# Reading an antibody interface on HypA, one round at a time

How does an antibody hold a surface where charged and greasy side chains sit shoulder to shoulder? That is the problem posed by hydrogenase maturation factor HypA from Enterobacteriaceae, a protein that helps deliver nickel to hydrogenase enzymes. The site combines a helix, rich in glutamate but also carrying leucine, with strands where lysine, arginine and glutamate alternate with hydrophobic residues. A binder must match the charges without leaving the greasy patches uncovered.

The binder is an antibody Fv, with a heavy chain (H:) and a light chain (L:). Each round mutates the working design, meaning the best one so far. All the structures and outcomes here are computed; no experiment has tested them.

Target, HypA: MHELSLAFSVVELLEEQSKSQTFKRVTDVWIDIGALACIEPQALESGLRSASQGTLAQGARFHLRTQPASAWCFECQQPFSTPHHRGDCPRCGSHQIQVAKGDEMRLKEIAVE

Starting antibody, heavy then light chain: VH: QVQLVQSGAEVKKPGSSVKVSCKASGGDLRHLVLSWVRQAPGQGLEWMGWIFPLGDDMNYAQKFQGRVIITADESSNTAYMELNSLKSEDTAVYYCAKDPPGQEGNYIRLGGGLITIWGQGTMVTVSS VL: DIVLTQTPLSLPVSLGDQASISCRSSQSVLYTYGGSSVHWYLQKPGQSPKLLIYKVSNRYSGVPDRFSGSGSGTDFTLKISRVEAEDLGVYFCSQGSYDDVTTFGAGTKLELK

Structure prediction before any mutation:
Amino acid sequence: MHELSLAFSVVELLEEQSKSQTFKRVTDVWIDIGALACIEPQALESGLRSASQGTLAQGARFHLRTQPASAWCFECQQPFSTPHHRGDCPRCGSHQIQVAKGDEMRLKEIAVE
Amino acid sequence: QVQLVQSGAEVKKPGSSVKVSCKASGGDLRHLVLSWVRQAPGQGLEWMGWIFPLGDDMNYAQKFQGRVIITADESSNTAYMELNSLKSEDTAVYYCAKDPPGQEGNYIRLGGGLITIWGQGTMVTVSS
Amino acid sequence: DIVLTQTPLSLPVSLGDQASISCRSSQSVLYTYGGSSVHWYLQKPGQSPKLLIYKVSNRYSGVPDRFSGSGSGTDFTLKISRVEAEDLGVYFCSQGSYDDVTTFGAGTKLELK
């Protein structure tokens, strides 16, 4: 259900892009899935195939890649890798951190006709 | 053709914040990847981040993480860049810039990377 | 982040000279499909930058054919076959990378001898 809802949102974005660009069909879609995004890749792929039926993305190949997560430490002013949304900077122990990458799904590229 | 018109010059004290606006005309802000780039006097260009409202997506340069907030107001077709905890080295011209999805032949990149249209720039001076 | 190193930082010329500007990246700047996301901009005094060349070698609309771009991997070059007065200013290379981070070279000032 969560992944299917995301899949419909991806197809809607593709259709909106076709209005501002000159393409009529999507043949390939590349999606980065953040390690912290709480998205099951196989469920998303299945949802994308279902949601794309009868649309400009029908029959498209979906390429999903897991993106590692990173966070920023405001005390150290340096990034670090993190498996979690929360935690302390491993360098200085500060709680003043922000997840910078890897907590979202991102549409990267498409191939069109 | 899309045009980007920015808010006027500002003078700020260290420790304060600035919020620069960028109004798009001739196109729908939702469909734009809008970047913010700054240039200190006599210096080069420094990318700060981008927003893509249609894709509900954004990215910040590491240097500005936690100090910069980039937003878009679709109802007014206006984007904003807010920079907090200002320092004298933040004195610069701040540009908003259209960074469309990059298209090469049959491939379209849906993130930042190519800037085609620049706003006129907003001078922000940070001095005590 | 990918670092772009431009050389030279200053390029004195006479009108009619050929000019060549180098941009070297700290790592490969390939798209997933083998294209390079390297672009060139010209900033004239008192003006915003303007796009000249996108994706290594493609001239943007309205750019004279005396401008050409080339390169691959980590080494990229902008050439001006015959410098005119309107070509004076600062040239920046840029890349839009794998992580959707944009970086710029430090700039090359093209100026009269």
């Amino acid at each position: 259900m969560h992944e299917l809802s995301l899949a419909f949102s991806v197809v809607e974005l593709l259709e909106e892009q076709s209005k501002s660009q000159t393409f009529k069909r999507v043949t390939d879609v590349w999606i980065d899935i953040g390690a912290l995004a709480c998205i099951e890749p196989q469920a998303l792929e299945s949802g994308l195939r279902s949601a794309s039926q009868g649309t400009l993305a029908q029959g498209a190949r979906f390429h999903l890649r897991t993106q590692p997560a990173s966070a920023w430490c405001f005390e150290c002013q340096q990034p670090f890798s993190t498996p979690h949304h929360r935690g302390d900077c491993p360098r200085c122990g500060s709680h003043q951190i922000q997840v910078a990458k890897g907590d979202e799904m991102r549409l990267k590229e498409i191939a069109v006709e | 053709q899309v045009q980007l018109v920015q808010s006027g010059a500002e003078v700020k004290k260290p420790g304060s914040s600035v919020k620069v606006s960028c109004k798009a005309s001739g196109g729908d802000l939702r469909h734009l990847v809008l970047s913010w780039v700054r240039q200190a006097p006599g210096q080069g260009l420094e990318w700060m981040g981008w927003i893509f409202p249609l894709g509900d997506d954004m990215n910040y340069a590491q240097k500005f993480q936690g100090r910069v907030i980039i937003t878009a107001d679709e109802s007014s077709n206006t984007a904003y860049m807010e920079l907090n905890s200002l320092k004298s080295e933040d004195t610069a011209v701040y540009y908003c810039a259209k960074d469309p999805p990059g298209q090469e032949g049959n491939y379209i990149r849906l993130g930042g990377g190519l800037i085609t249209i620049w706003g006129q720039g907003t001078m922000v001076t940070v001095s005590s | 982040d990918i670092v772009l190193t431009q050389t030279p930082l200053s390029l004195p010329v006479s009108l009619g000279d050929q000019a060549s500007i180098s941009c070297r990246s700290s790592q490969s700047v390939l798209y997933t499909y083998g294209g390079s996301s390297v672009h060139w901009y010209l900033q004239k005094p008192g003006q915003s930058p303007k796009l000249l060349i996108y994706k290594v070698s493609n001239r943007y609309s309205g750019v004279p054919d005396r401008f050409s771009g080339s390169g691959s991997g980590t080494d990229f070059t902008l050439k001006i076959s015959r410098v005119e007065a309107e070509d004076l200013g600062v040239y920046f290379c840029s890349q839009g990378s794998y992580d959707d981070v944009t970086t710029f070279g430090a700039g090359t000032k093209l100026e009269l001898k």

Residues are numbered sequentially along each chain. Those without a prefix belong to HypA. At the start, H:Arg30 forms a salt bridge with Glu16 on the helix, the third heavy-chain loop (CDR-H3) pairs its backbone with a HypA strand, and light-chain aspartates face Lys101, Arg106 and Lys108.

1. Q: What happens when CDR-H2 takes H:p.Gly55Leu and H:p.Asp57Ser together? A: The modelled interface improves, and this pair joins the working design. H:Gly55 barely reaches Leu13, whereas H:Leu55 packs against Ser9 and Met105. H:Asp57 forms a salt bridge with Arg106 but also sits near Glu104, a like charge; H:Ser57 instead hydrogen-bonds to Glu104. Added hydrophobic contact and relief of that repulsion may both help, but the round cannot separate them. H:Arg30 now bridges to Glu12.

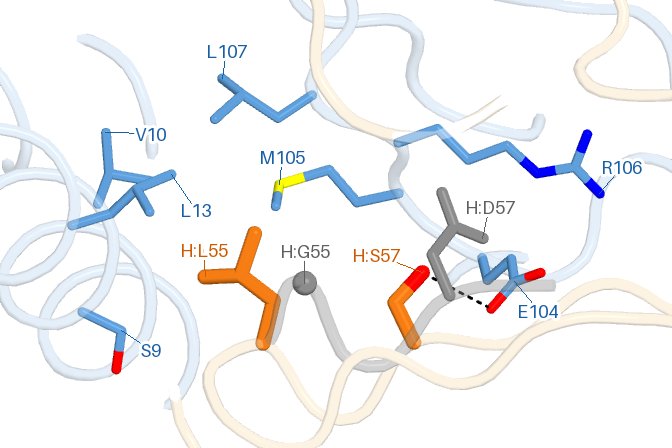
H:p.Gly55Leu and H:p.Asp57Ser near Ser9, Leu13, Glu104, Met105 and Arg106, with old side chains gray, new ones orange and HypA residues blue. The close-ups each come from a single predicted structure, whose polar contacts are dashed; some don't hold up in repeat predictions, and the text doesn't count them.

2. Q: Can aromatic rings serve at both H:p.Leu54Phe, in CDR-H2, and L:p.Tyr33Phe, in CDR-L1? A: This pair underperforms the working design in silico, so it is set aside. H:Leu54 packs on Ser9 and Leu13; H:Phe54 trades Ser9 for Glu12. L:Tyr33 packs on Trp30 and hydrogen-bonds to it, while L:Phe33 keeps the packing, adds Glu109 and loses the hydrogen bond. Phenylalanine has no hydroxyl, which may be part of the cost. The salt bridge from H:Arg30 to Glu12 also disappears, and the two mutations' shares remain unknown.

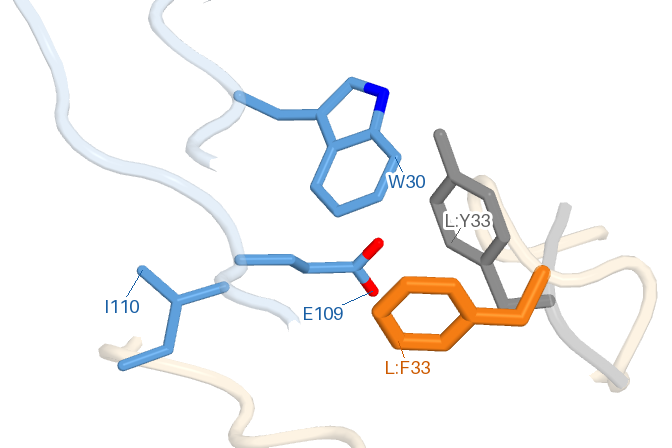
L:p.Tyr33Phe beside Trp30, Glu109 and Ile110.

3. Q: How does the site respond to H:p.Arg30Asn in CDR-H1 with L:p.Tyr98Trp in CDR-L3? A: The predicted effect is negative, and the working design stands. H:Arg30 forms a salt bridge with Glu12, but H:Asn30 makes no lasting contact with HypA. L:Tyr98 only grazes Lys108; L:Trp98 gains a hydrogen bond from its own backbone to that lysine. Neutral asparagine cannot replace arginine's charge, a likely contributor, though the tryptophan's effect is not isolated.

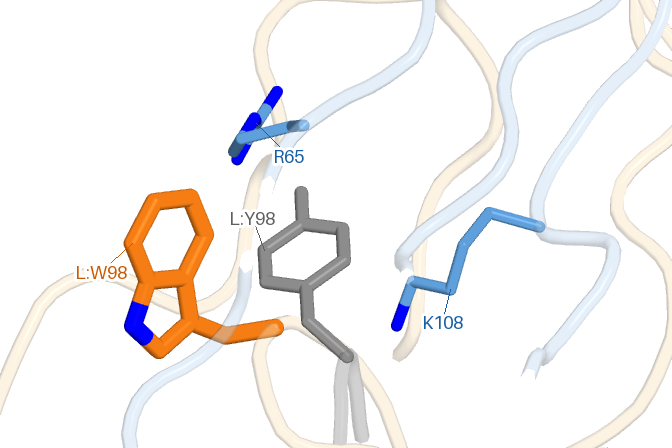
L:p.Tyr98Trp near Arg65 and Lys108.

4. Q: What if two positive charges arrive, through H:p.Leu55Lys in CDR-H2 and H:p.Tyr107Arg in CDR-H3? A: The double mutant is a poorer predicted binder and is not carried forward. H:Leu55 covers Ser9 and Met105, while H:Lys55 packs on Leu13 instead. H:Tyr107 packs on Trp30 and Ala111; H:Arg107 keeps Trp30 and gains a salt bridge with Glu109. That new bridge does not rescue the pair. One plausible reason is that charged lysine suits the greasy contact at Met105 less well than leucine does.

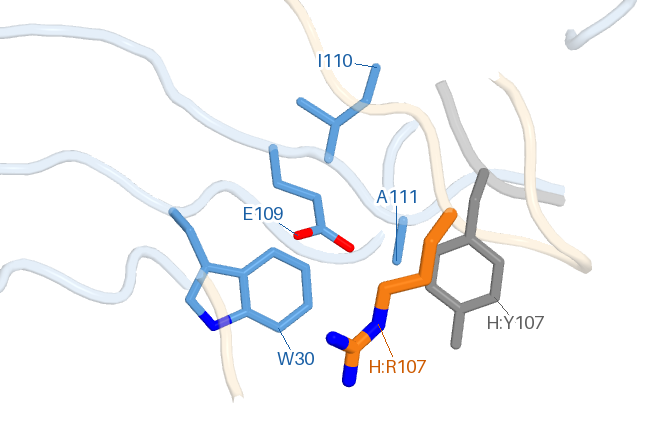
H:p.Tyr107Arg near Trp30, Glu109, Ile110 and Ala111.

5. Q: Do H:p.Asn106Ile in CDR-H3 and L:p.Asp100Tyr in CDR-L3 suit the strand? A: Together they are predicted to impair binding, leaving the working design unchanged. The backbone pairing between H:106 and Val112 survives, but the isoleucine loses the asparagine's packing there. L:Asp100 forms salt bridges with Arg106 and Lys108; L:Tyr100 packs on Arg106 and hydrogen-bonds to the backbone of Leu107. Losing a negative charge beside two positive ones may hurt, although the pair hides each mutation's share.

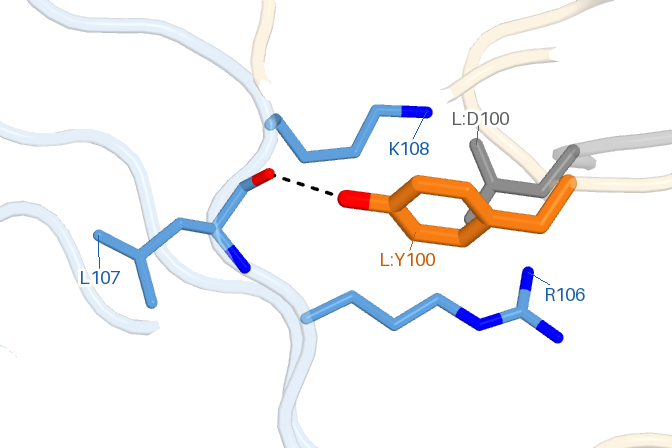
L:p.Asp100Tyr near Arg106, Leu107 and Lys108.

6. Q: Could less polar side chains work at H:p.Ser57Val, in CDR-H2, and L:p.Tyr98Phe, in CDR-L3? A: The modelled interface deteriorates sharply, and the working design is kept. Before the change, H:Ser57 hydrogen-bonds to Glu104 and L:Tyr98 lies at the edge of Lys108. Afterwards the model cannot place the antibody reliably, so no new contacts can be read. Valine's side chain cannot hydrogen-bond to Glu104, which may matter, but the contacts cannot explain so large a drop or assign it to either mutation.

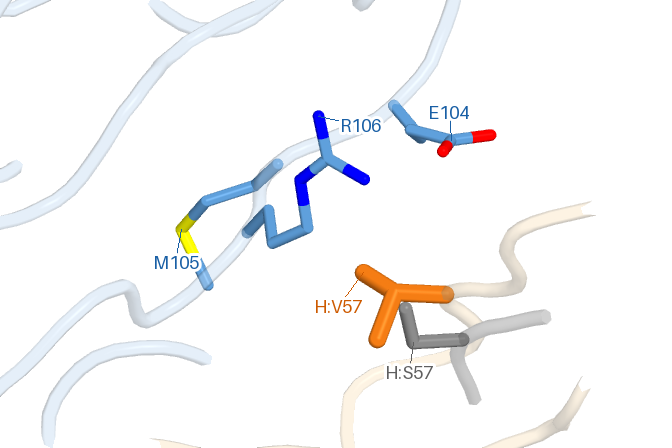
H:p.Ser57Val near Glu104, Met105 and Arg106.

7. Q: What do H:p.Arg30Gly in CDR-H1 and H:p.Tyr107Met in CDR-H3 do as a pair? A: They underperform in silico and go no further. H:Gly30 has no side chain to replace the arginine's salt bridge with Glu12. H:Tyr107 packs on Trp30 and Ala111, while H:Met107 touches both and adds Glu109 and Ile110. The hydrogen bond from H:Ser57 to Glu104 is also lost. More packing at H:107 therefore does not offset the whole change; the missing positive charge at H:30 is a reasonable suspect, not a proven one.

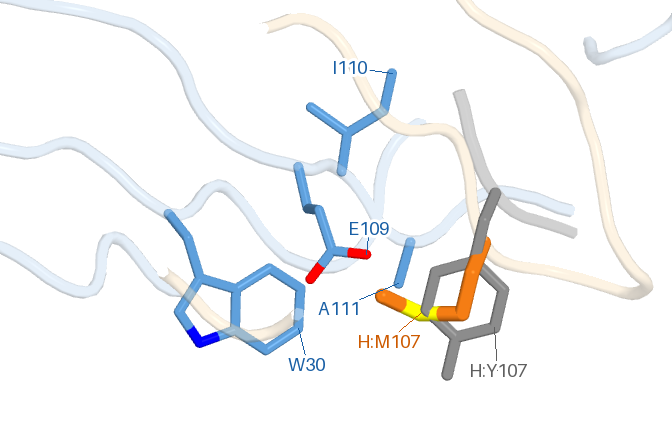
H:p.Tyr107Met near Trp30, Glu109, Ile110 and Ala111.

8. Q: How do H:p.Gln103His, in CDR-H3, and L:p.Tyr33Val, in CDR-L1, affect the complex? A: This pair is a far poorer predicted binder, so both mutations are dropped. H:Gln103 starts out packed on Gln21, and L:Tyr33 both stacks its bulk on Trp30 and hydrogen-bonds to it. The altered antibody has no dependable modelled placement, so its replacement contacts are unknown. Valine lacks both the ring and the hydroxyl of tyrosine, a possible reason for trouble at Trp30, but the histidine may contribute too.

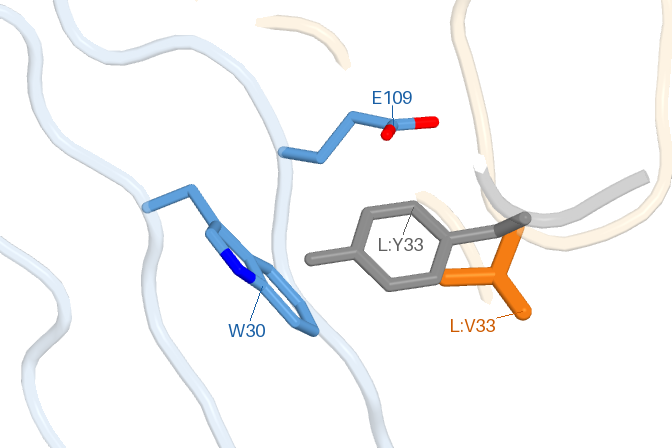
L:p.Tyr33Val near Trp30 and Glu109, with the variant laid onto the earlier design's pose.

9. Q: What does L:p.Asp99Ala, a single mutation in CDR-L3, reveal? A: It is predicted to impair binding, and the aspartate stays. In the working design, the backbone of L:Asp99 hydrogen-bonds to Arg106; L:Ala99 has no stable contact with HypA. The salt bridge from H:Arg30 to Glu12 and the hydrogen bond from H:Ser57 to Glu104 vanish as well. Alanine removes a negative charge near a positively charged part of HypA, which may weaken the loop's hold, though the lost contacts extend well beyond this residue.

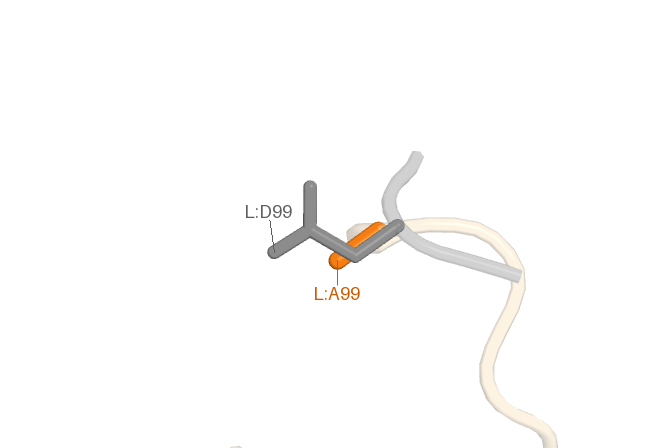
L:p.Asp99Ala, with the old binder laid onto the new pose and no HypA residue close enough to be drawn.

10. Q: What does a larger, aromatic side chain do at H:p.Leu110Phe in CDR-H3? A: The predicted effect is strongly positive, and phenylalanine enters the working design. H:Leu110 packs on Leu13, Leu107 and Ile110; H:Phe110 keeps all three and adds Gln17 and Lys108. The backbone pairing with Lys108 is unchanged. Since this mutation is tested alone, the gain belongs to it, probably because the bulkier hydrophobic ring covers more of the surface between helix and strand. It comes despite losing the hydrogen bond from H:Ser57 to Glu104.

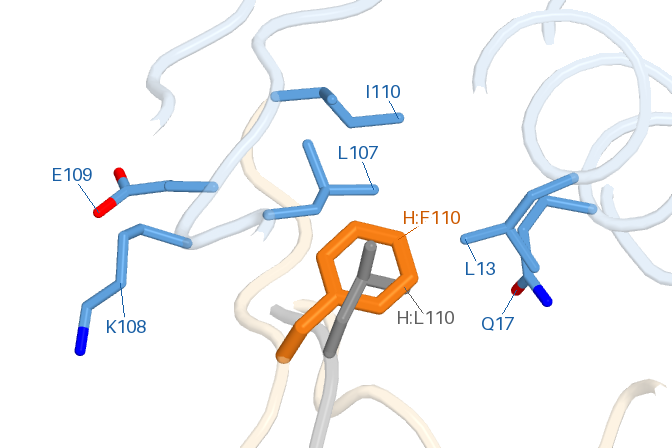
H:p.Leu110Phe among Leu13, Gln17, Leu107, Lys108 and Ile110.

11. Q: Can histidine stand in for tyrosine at H:p.Tyr107His in CDR-H3? A: The predicted binding is essentially unchanged, so the working design keeps tyrosine. H:Tyr107 packs on Trp30 and Ala111. H:His107 retains both contacts, also packs on Glu109 and forms a hydrogen bond with it. Histidine is aromatic and polar, which may let it preserve the old packing while engaging the glutamate, but the extra contact brings no clear predicted advantage.

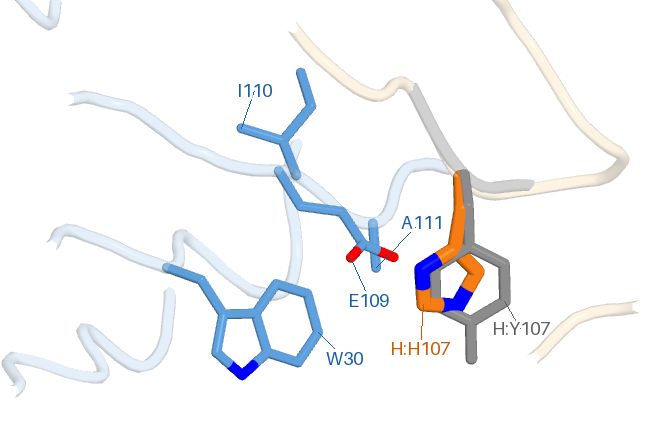
H:p.Tyr107His near Trp30, Glu109, Ile110 and Ala111.

12. Q: Does the interface accept H:p.Phe110Met in CDR-H3 alongside L:p.Asp100Tyr in CDR-L3? A: This combination is predicted to impair binding severely, and neither mutation is retained. H:Met110 still packs on Leu13, Leu107, Lys108 and Ile110, but gives up Gln17. L:Asp100 has no settled contact in this working model, while L:Tyr100 packs on Arg106 and Lys108. Methionine lacks the aromatic ring, and tyrosine lacks the negative charge; either could contribute. The modest contact changes do not fully explain the size of the drop.

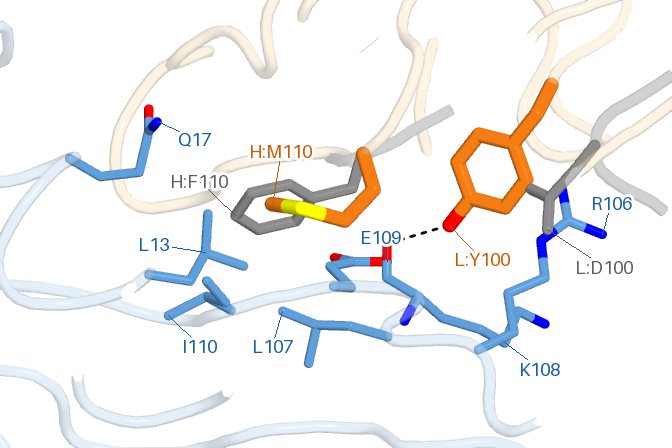
H:p.Phe110Met and L:p.Asp100Tyr near Leu13, Gln17, Arg106, Leu107 and Lys108.

13. Q: Do positions away from HypA matter when H:p.Asp28Ser, in CDR-H1, joins H:p.Asp99Arg, in CDR-H3? A: The modelled interface becomes far worse, and both aspartates remain. Neither residue has a steady contact with HypA before or after mutation. L:Tyr98 even gains a hydrogen bond to Arg65 and another, through its backbone, to Lys108. The contacts therefore offer no explanation. The pair does alter the antibody's charge, but whether that drives the result is unclear.

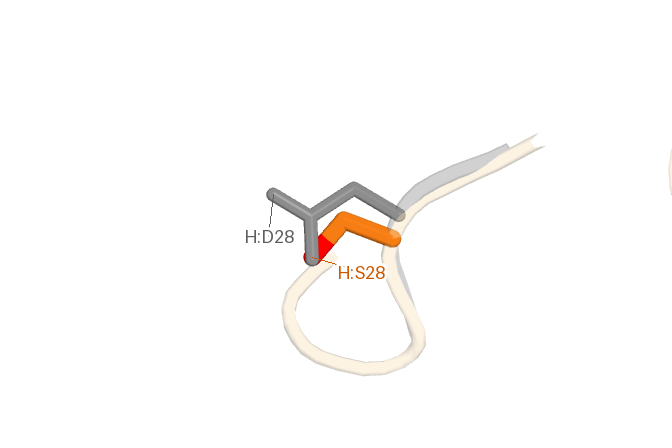
H:p.Asp28Ser, with no HypA residue close enough to be drawn.

14. Q: What changes with H:p.Phe110Tyr in CDR-H3 and L:p.Asp99Pro in CDR-L3? A: The double mutant is a poorer predicted binder, so the working design holds. H:Tyr110 preserves packing on Leu13, Gln17, Leu107 and Lys108, and the backbone pairing with Lys108, but loses Ile110. At L:99, aspartate and proline alike come only marginally near Lys101 and Arg106. Tyrosine's hydroxyl may be less welcome in this greasy setting, while proline also removes a negative charge; their effects cannot be divided.

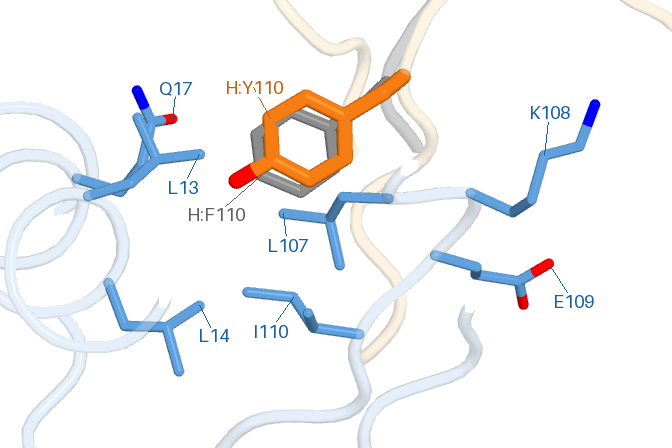
H:p.Phe110Tyr near Leu13, Gln17, Leu107, Lys108 and Ile110.

15. Q: How do H:p.Leu54Ile in CDR-H2 and H:p.Tyr107Arg in CDR-H3 perform together? A: They outperform the working design in silico, and both are carried forward. H:Leu54 packs on Ser9 and Leu13; H:Ile54 keeps these and adds Glu12. H:Arg107 retains the tyrosine's packing on Trp30 and Ala111, reaches Glu109 and forms a salt bridge with it. That pairing of opposite charges is a plausible source of the gain, but isoleucine may share the credit. The same arginine appears in round 4's weaker pair, so its partners and setting matter.

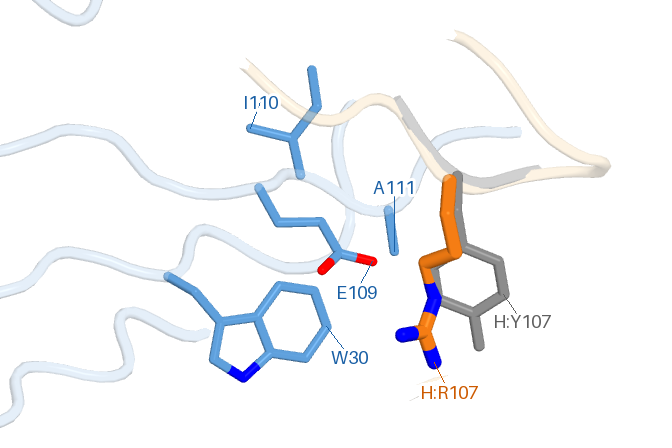
H:p.Tyr107Arg near Trp30, Glu109, Ile110 and Ala111.

16. Q: Does extra bulk at H:p.Ile115Phe, late in CDR-H3, alter binding? A: The predicted effect is close to neutral, and isoleucine stays. Neither side chain has a steady contact with HypA. Elsewhere, L:Asp99 loses a salt bridge with Lys101, L:Tyr33 loses packing on Glu109, and H:Arg109 no longer sits close to the like-charged Lys108. Losing favorable contacts along with an unfavorable one may leave little net change, though that balance is only an inference.

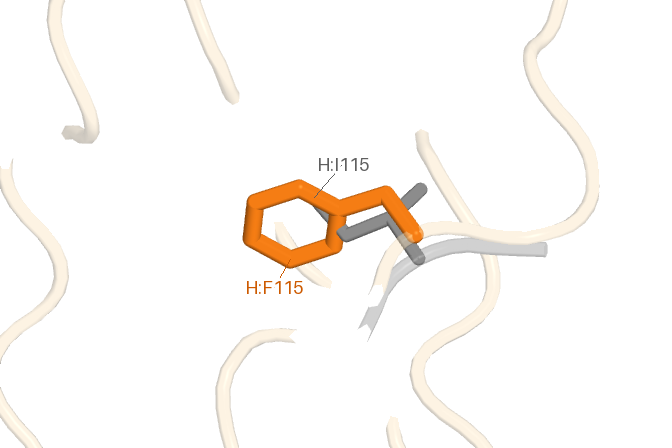
H:p.Ile115Phe, with no HypA residue close enough to be drawn.

The overall best is the working design from round 15. It carries H:p.Leu54Ile, H:p.Gly55Leu, H:p.Asp57Ser, H:p.Tyr107Arg and H:p.Leu110Phe, and is a far better predicted binder than the starting antibody.

Final antibody, heavy then light chain: VH: QVQLVQSGAEVKKPGSSVKVSCKASGGDLRHLVLSWVRQAPGQGLEWMGWIFPILDSMNYAQKFQGRVIITADESSNTAYMELNSLKSEDTAVYYCAKDPPGQEGNRIRFGGGLITIWGQGTMVTVSS VL: DIVLTQTPLSLPVSLGDQASISCRSSQSVLYTYGGSSVHWYLQKPGQSPKLLIYKVSNRYSGVPDRFSGSGSGTDFTLKISRVEAEDLGVYFCSQGSYDDVTTFGAGTKLELK

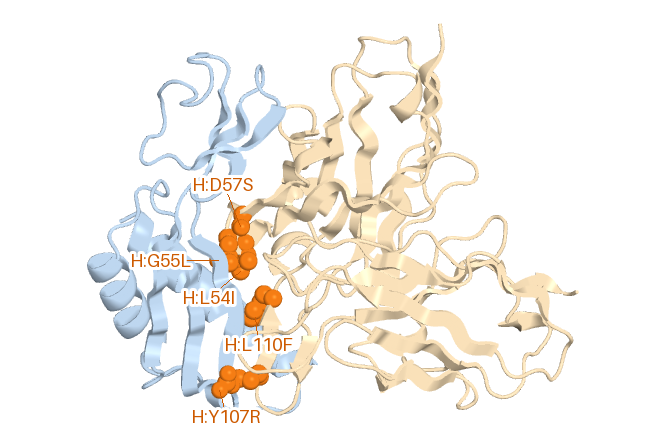
The whole final complex, with HypA pale blue, the antibody pale orange and side chains that differ from the start shown as orange spheres.

## What this target wants from a binder

The clearest preference is at H:110, where the predictions favor phenylalanine, a large aromatic side chain, against Leu13, Gln17, Leu107 and Ile110. It clearly beats leucine when tested alone. Methionine and tyrosine do worse, but only in pairs. Around it, the backbones of H:106, H:108 and H:110 pair with Val112, Ile110 and Lys108, a framework worth preserving.

In CDR-H2, the favored pattern is aliphatic at H:54 and H:55, then small and polar at H:57. Isoleucine and leucine cover Ser9, Leu13 and Met105, while serine can hydrogen-bond to Glu104. Phenylalanine at H:54, lysine at H:55 and valine at H:57 all appear in weaker pairs, so caution is sensible, not certainty.

Charge should answer charge. H:Arg30 faces Glu12, and both neutral replacements occur in losing pairs. H:Arg107 can bridge to Glu109 while packing on Trp30, but succeeds only in one of its two combinations; tyrosine and histidine are roughly equal there. On the light chain, aspartates at L:99 and L:100 suit the positive stretch formed by Lys101, Arg106 and Lys108. The alanine result supports L:Asp99 directly, while the case for L:Asp100 rests on pairs.

Keeping L:Tyr33 beside Trp30 is also prudent, as is keeping L:Tyr98, though neither is tested alone. Finally, distance from HypA does not guarantee freedom: H:115 tolerates phenylalanine, yet changing H:Asp28 and H:Asp99 together is strongly disfavored for reasons the contacts do not reveal.